Q: The target is a helix-turn-helix domain-containing protein from an unclassified Streptomyces.

Target sequence: MPQHVPPGHLDAEQTATLLGITRGNLRILVHRGHLTASGGTDRHPHYRLEDVKALHRERAARSGHADKPERPSASSLDAQVSTV

Starting antibody Fv, numbered sequentially along each chain: VH: EVQLQQSGPELVQPGASVKISCKTSGYSFTFQNIHWVKQSHGKSLEWIGGIAPGSGGTSYKQSFKDKATLTVDKSSSTAYMELNSLTSEDSAVYYCATTFFDYWGQGTLVTVSA VL: DILLTQSPAILSVSPGERVSFSCRASQSVGFELHWFQQRINGSPRLLIEYASSLGSGIPSRFSGSGSGTDFTLTINSVESEDIADYYCQQTRKLPITFGSGTKLEIK

The predicted pose of the binder on its target:
């Protein structure tokens, strides 16, 4: 059952892409309370864009390797500034 | 309130270098990367590169790798871009912007006069 | 590099009209397409991020849609302060790229 993602929200795949992580790692972050679904269903959760951006900033501040992409993606701002 | 305050306009001779500053305030400096963007008169925006202030790591568009050097000074929460070997093609307005391009500096006009 | 093609180059409309701006990417950018407004002598202003999310403080008359390669910015009732250049930007792949822009004129 496809889910409409409201403006200002991201689905799980979009969230993982922005954060530069896997869907599995995203589930771990959610389970640990670092991010909370804003809507959707258990199978198709949504996240507020501002919450995802805030988490991105916190992760960038703690990681000395935020400038190294784990996969090719400009959506991770640390990946955008990685040396090519 | 997040602010990016850029250094003032530069009038320089061909072959010179210029160093533009982007002083940030209203957020913790290492929480945001800094992007630099060129806009030549009457033309679109062109991404130059970006820098992660925590590590100092950089990424550049290939055409700017030999033209621009990005640095930061964490103690003053300031990002810098140095442009070398200036020609008339480097005359433009240069912007700094944060991670998600939601905050921009006011722009720095660089004019390279023959 | 991902090329962003904006059309048309110039839009000329009357106040109160609905206007749409097109941006097409040379390869998929997923949802990572953003829209900026630039008034004369101003810095770029983020309008829409991640295809459809309104930027902070942006009036609700602005909206965005699309994914992959075909994206649209819409102003549902144009106001005189909307006179500006409009740019799309992708952040899916480095180097980050911008479209060539569409100029909005008000009759």
């Amino acid at each position: 059952m496809p889910q409409h993602v409201p403006p200002g929200h991201l689905d799980a795949e979009q969230t993982a892409t922005l954060l530069g992580i896997t869907r599995g790692n995203l589930r771990i972050l959610v389970h640990r309370g670092h991010l909370t679904a804003s809507g959707g269903t258990d199978r198709h959760p949504h996240y507020r864009l501002e919450d995802v951006k805030a988490l991105h900033r916190e992760r960038a501040a703690r990681s000395g390797h935020a400038d190294k992409p784990e996969r090719p993606s400009a959506s991770s701002l640390d990946a955008q500034v990685s040396t090519v | 309130e997040v602010q990016l305050q850029q250094s003032g306009p530069e009038l320089v001779q061909p072959g010179a270098s210029v160093k533009i500053s982007c002083k940030t305030s209203g957020y913790s400096f290492t929480f945001q990367n800094i992007h630099w963007v060129k806009q030549s008169h009457g033309k679109s925006l062109e991404w130059i590169g970006g820098i992660a202030p925590g590590s100092g790591g950089t990424s550049y568009k290939q055409s700017f790798k030999d033209k621009a050097t990005l640095t930061v000074d964490k103690s003053s929460s300031t990002a810098y871009m140095e442009l070398n070997s200036l020609t008339s093609e480097d005359s433009a307005v240069y912007y700094c912007a944060t991670t998600f391009f939601d905050y921009w500096g006011q722009g720095t006009l660089v004019t390279v006069s023959a | 590099d991902i090329l962003l093609t904006q059309s048309p180059a110039i839009l000329s409309v009357s106040p109160g009209e609905r206007v749409s701006f097109s941006c097409r990417a040379s390869q998929s950018v997923g949802f990572e397409l953003h829209w900026f407004q630039q008034r004369i002598n101003g810095s770029p202003r983020l309008l829409i991020e991640y295809a459809s999310s309104l930027g902070s403080g942006i009036p609700s008359r602005f909206s965005g849609s699309g994914s992959g390669t075909d994206f649209t910015l819409t102003i549902n009732s144009v106001e005189s302060e909307d006179i500006a250049d409009y740019y799309c930007q992708q952040t899916r792949k480095l180097p980050i790229t911008f479209g060539s822009g569409t100029k909005l004129e008000i009759k």

A: All structures here are modeled, and every binding outcome is predicted from them rather than measured.

Q: With H: and L: marking the antibody's heavy and light chains, and target residues unprefixed, what does H:F100Y/L:Y50N do?

A: Predicted binding is weaker, and the antibody docks differently. In CDR-H3, the tyrosine hydrogen-bonds to H56 but loses phenylalanine's contact with L18. In CDR-L2, asparagine trades packing on L18 and L49 for contact with E50 and a hydrogen bond to K53. Polar bonds seem a poor exchange for covering those leucines.

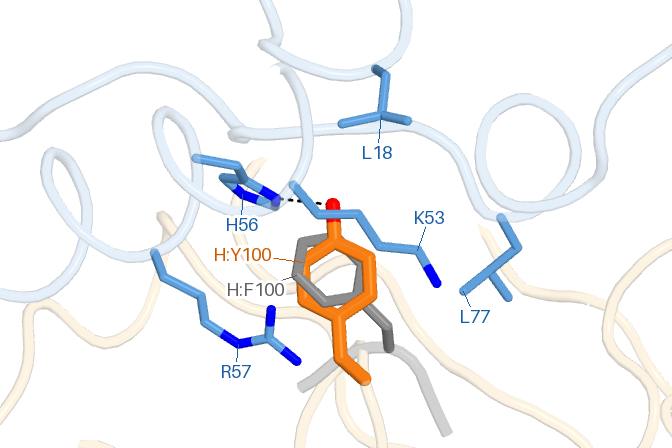
H:F100Y near L18, K53, H56 and R57, with the old side chain gray, the new one orange and target residues blue. Each close-up shows one of several predicted models, with close polar atoms joined by dashes; the text goes by what most predictions agree on, which may be fewer bonds.

Q: What about L:R92Y, in CDR-L3?

A: It is predicted to be tolerated, without gain. Arginine only grazes T17 and S73 to S75, and tyrosine finds no lasting partner, though H:N33 and L:L94 pick up contacts nearby.

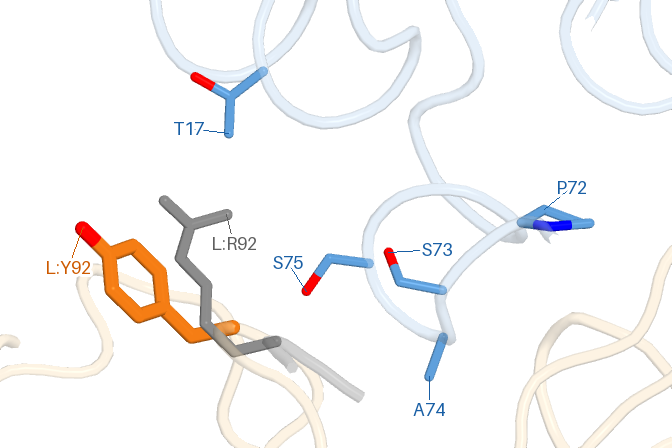
L:R92Y beside T17 and P72 to S75.

Q: And H:S59D, in CDR-H2?

A: Predicted binding is essentially unchanged. Serine brushes Q80, V81 and T83; with the antibody repositioned, aspartate hydrogen-bonds to the A66 backbone, to no evident benefit.

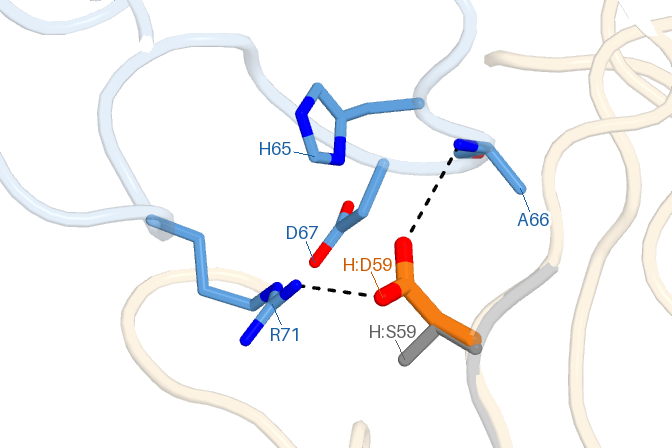
H:S59D near H65, A66, D67 and R71, with the old binder overlaid on the new pose.

Q: How does H:F100W/H:F101Y fare?

A: The pair is predicted to be damaging. Tryptophan keeps L18, K53 and H56 but leaves R57, and H:D102 loses its salt bridge to that arginine. Neither residue at H:101 holds the target. The larger ring may unsettle the loop, though the substitutions are not separated.

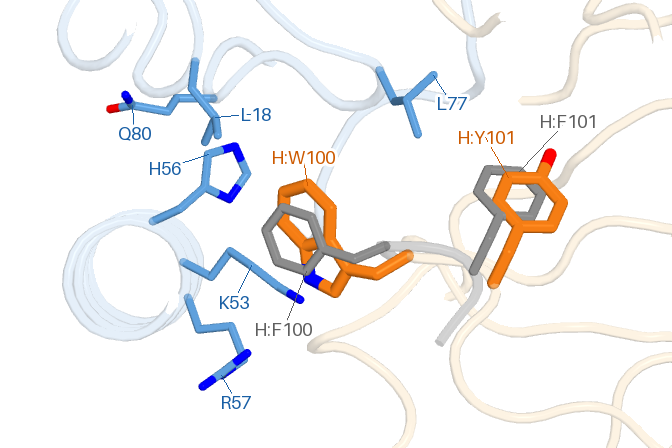
H:F100W/H:F101Y with L18, K53, H56 and R57.

Q: What comes of H:S55D/L:F31W?

A: Predicted binding stays about level. Aspartate rests against G64, which serine only skims, and the CDR-L1 tryptophan adds T17 to phenylalanine's contacts with L10 and Q14. Either aromatic ring seems to suit this patch.

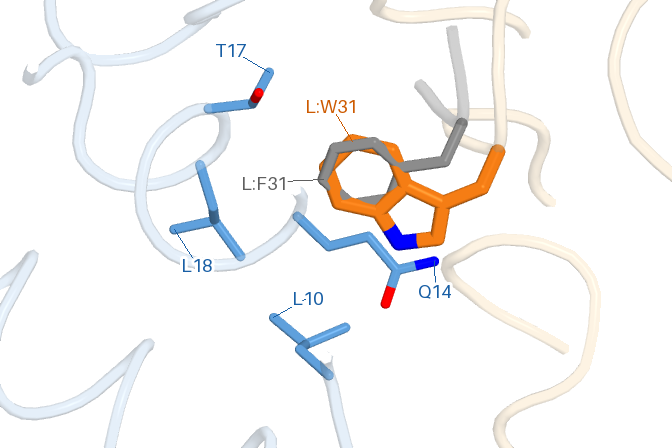
L:F31W against L10, Q14, T17 and L18.

Q: What about H:F31S, in CDR-H1?

A: Predicted binding is stronger, making this variant the current lead. Phenylalanine lies across R57, E58 and A61, whereas serine touches only R57, and H:F100 also lets go of that arginine. Despite the lost contact, a small polar residue may suit this charged stretch of helix better than a greasy ring.

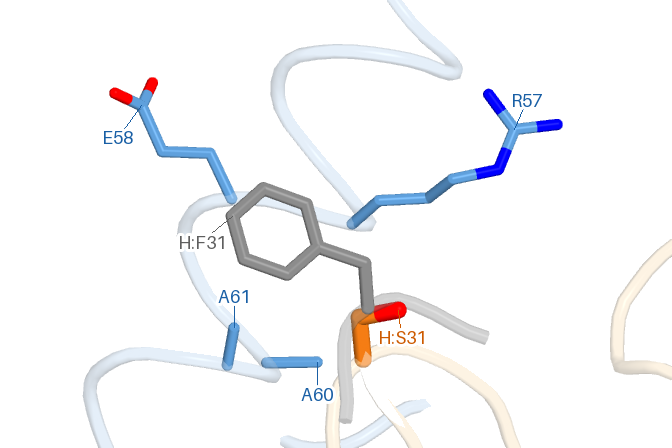
H:F31S beside R57, E58, A60 and A61.

Q: And H:D102E/L:S52T on top of that?

A: The pair is predicted to be advantageous and is carried forward. In CDR-H3, aspartate pairs only with R57, while the longer glutamate bridges both K53 and R57, although it nears the like-charged E50. In CDR-L2, threonine packs against P7, which serine hardly reaches. Either change could supply the gain.

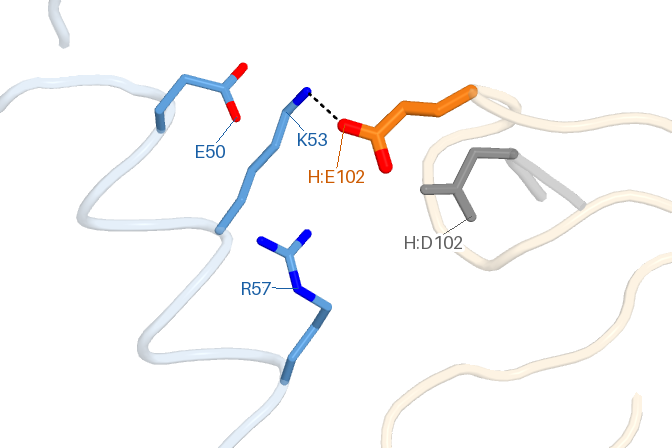
H:D102E with E50, K53 and R57.

Q: What does H:Q32N do?

A: Predicted binding holds steady, so the current lead stays. The shorter amide in CDR-H1 all but loses glutamine's packing on R57, suggesting that this contact is dispensable.

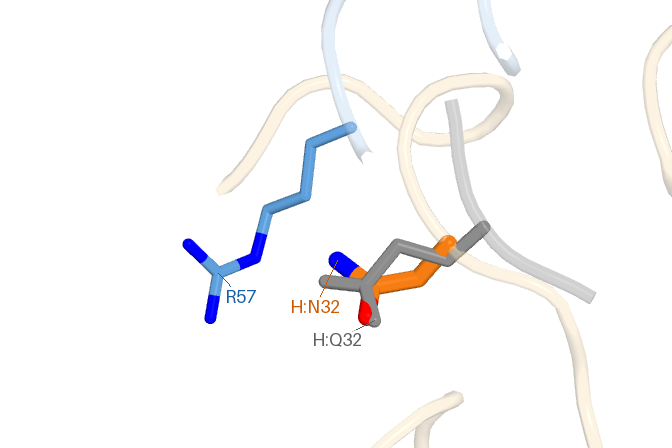
H:Q32N next to R57.

Q: And H:G54N, in CDR-H2?

A: It is predicted to be neutral. Glycine skims G64, while asparagine hydrogen-bonds to the A61 backbone, and L:L94 gains contact with A74. These additions do not displace the current lead.

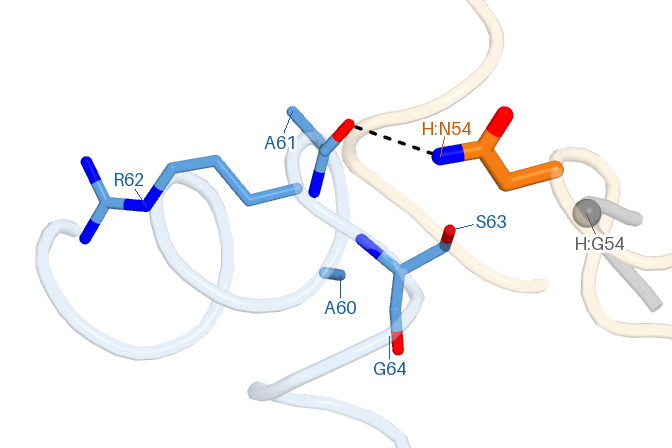
H:G54N alongside A60 to G64.

Q: How about H:S31V?

A: Predicted binding weakens. Valine touches R57 just as serine does, so the contacts offer no explanation. Perhaps its branched, nonpolar side chain is less at home on this charged surface.

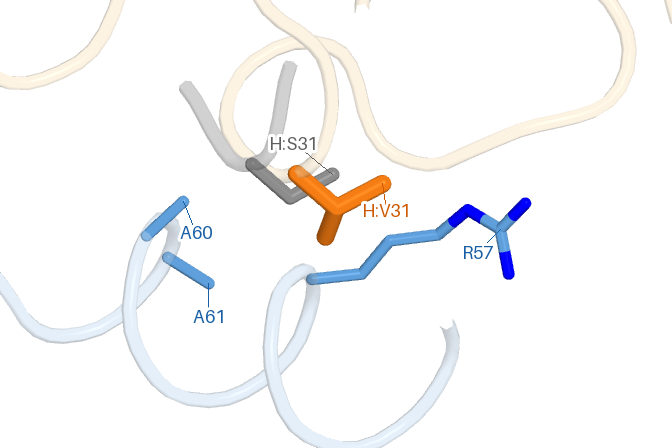
H:S31V near R57, A60 and A61.

Q: What happens with H:T58I/L:G30S?

A: Predicted binding is stronger, and this becomes the current lead. Neither position, in CDR-H2 and CDR-L1 respectively, has a lasting target contact before or after. An effect on loop shape is possible, but the contacts leave the gain unexplained.

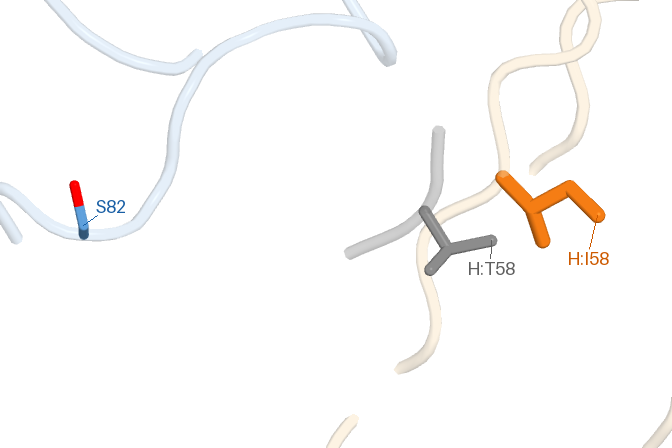
H:T58I with the target's S82.

Q: What of H:S31G/H:F100L?

A: This variant is predicted to be damaging. Glycine only brushes R57 and A61, and leucine lies against K53 and R57, giving up L18 and H56. The interface rearranges: L:F31 reaches L18, but L:E49 leaves L49 and L:T52 leaves P7. Losing the flat ring is a plausible cause, though glycine may contribute.

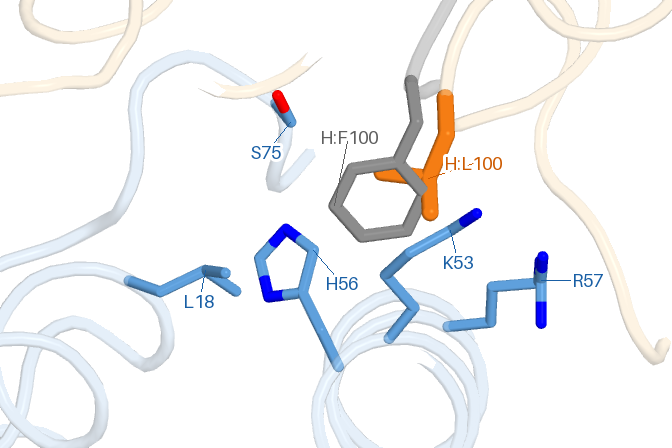
H:F100L among L18, K53, H56 and R57.

Q: And H:G57K/H:F100R?

A: Predicted binding is far weaker, and the model cannot place the antibody reliably, so the new contacts are unknown. H:G57, in CDR-H2, has no steady partner to lose. Arginine replaces the ring on L18, K53 and H56, and may be repelled by K53 and R57.

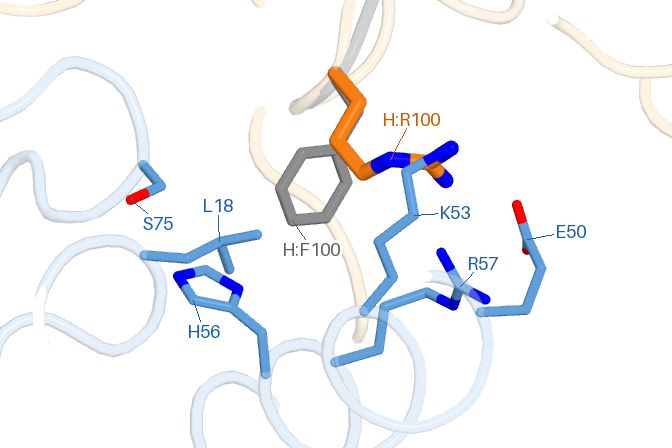
H:F100R overlaid on the earlier design's pose, near L18, K53, H56 and R57.

Q: How does H:Q32A/H:G50L do?

A: Predicted binding drops. Alanine gives up glutamine's contact with R57, and the CDR-H2 leucine makes no lasting contact where glycine grazes L77. Since H:Q32N is tolerated, crowding by leucine is a candidate, but alanine may also cost something.

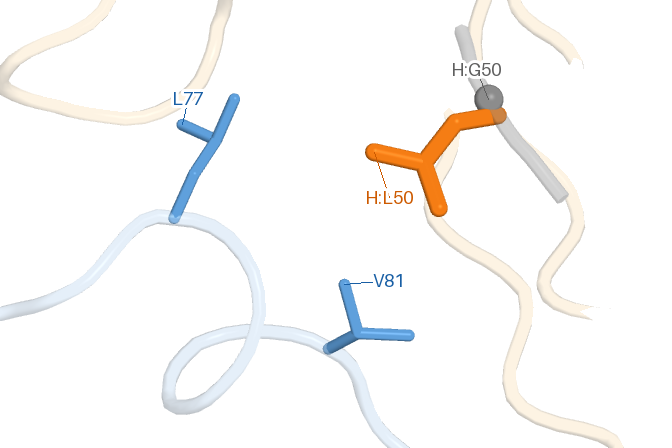
H:G50L near L77 and V81.

Q: What about H:S31F/L:S53M?

A: Together they are predicted to be severely damaging. Phenylalanine again covers R57, E58 and A61, undoing an earlier gain. In CDR-L2, methionine swaps serine's hydrogen bond to the G8 backbone for packing on L10 and L49, while L:F31 loses L10 and L:T52 loses P7. Its bulk may push those neighbors off the target.

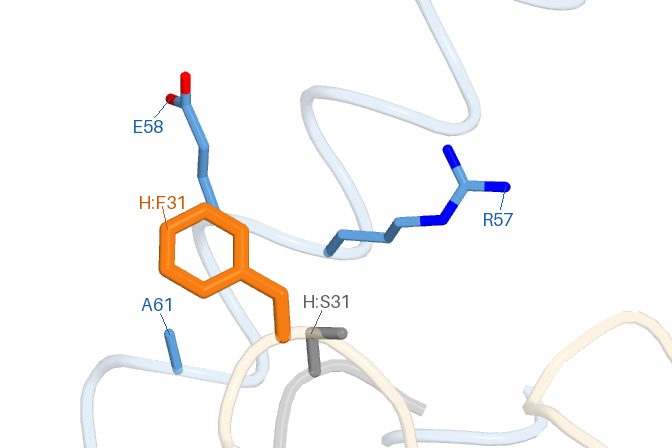
H:S31F against R57, E58 and A61.

Q: And L:F31E/L:R92Y?

A: Predicted binding falls sharply. Glutamate hydrogen-bonds to Q14 but forfeits the ring's packing on L10, Q14 and T17. Tyrosine loses the contact L:R92 now makes with the like-charged R71. L:R92Y alone is tolerated in the starting design, which points tentatively to the missing phenylalanine.

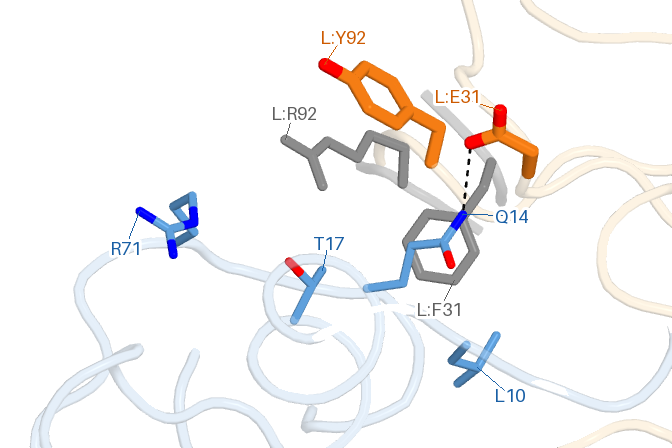
L:F31E/L:R92Y with L10, Q14, T17 and R71.

Q: What does L:E32D/L:S53L do?

A: Predicted binding is much weaker. The CDR-L1 aspartate loses glutamate's faint touch on T17. Leucine presses on G8 and L49 without serine's backbone hydrogen bond, and L:T52 slips off P7. The resemblance to L:S53M suggests a need for a small polar residue, although neither substitution appears alone.

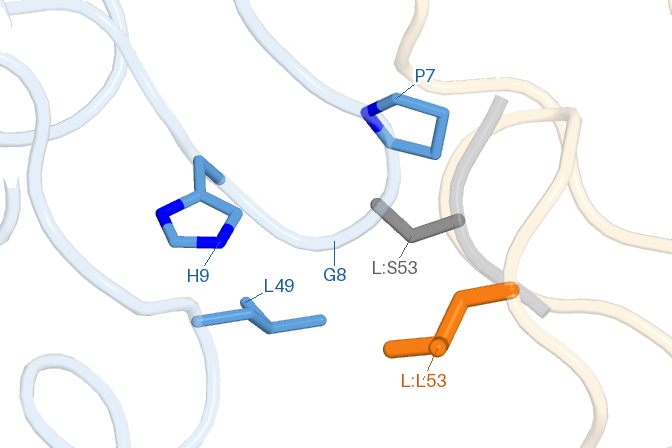
L:S53L near P7, G8, H9 and L49.

Q: Which design is best overall?

A: The one carrying H:F31S/H:T58I/H:D102E/L:G30S/L:S52T. Its predicted binding is far stronger than the starting design's, and its interface is modeled with confidence.

Final sequence: VH: EVQLQQSGPELVQPGASVKISCKTSGYSFTSQNIHWVKQSHGKSLEWIGGIAPGSGGISYKQSFKDKATLTVDKSSSTAYMELNSLTSEDSAVYYCATTFFEYWGQGTLVTVSA VL: DILLTQSPAILSVSPGERVSFSCRASQSVSFELHWFQQRINGSPRLLIEYATSLGSGIPSRFSGSGSGTDFTLTINSVESEDIADYYCQQTRKLPITFGSGTKLEIK

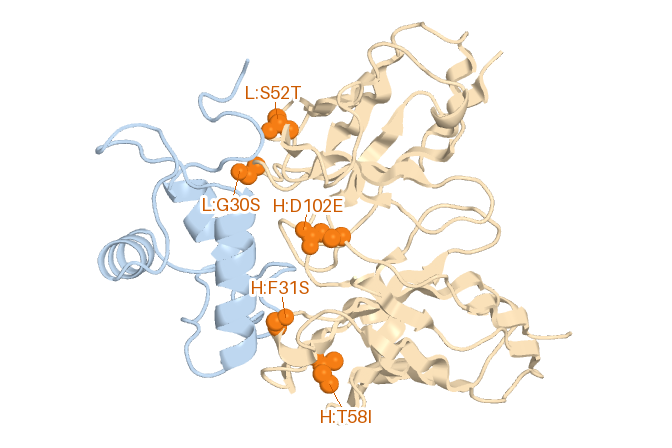
The final complex, with the target pale blue, the binder pale orange and side chains that differ from the start as orange spheres.

Q: What does this target want from a binder?

A: The predictions favor aromatic rings over its leucines: H:F100 on L18, K53 and H56, L:Y50 on L18 and L49, and phenylalanine or tryptophan at L:31 on L10, Q14 and T17. They favor acids facing its basic helix, with H:E102 bridging K53 and R57 and the framework residue L:E49 pairing with K53. Small polar residues suit the rest: H:S31 at R57, L:T52 at P7 and L:S53 bonded to the G8 backbone. H:I58 and L:S30 help as a pair, for unclear reasons.

The predictions argue against replacing H:F100, placing phenylalanine or valine at H:31, an acid at L:31, or hydrophobic bulk at L:53, although much of that evidence comes from paired substitutions. Extra contacts from CDR-H2 to the stretch from A61 to A66 bring no predicted gain.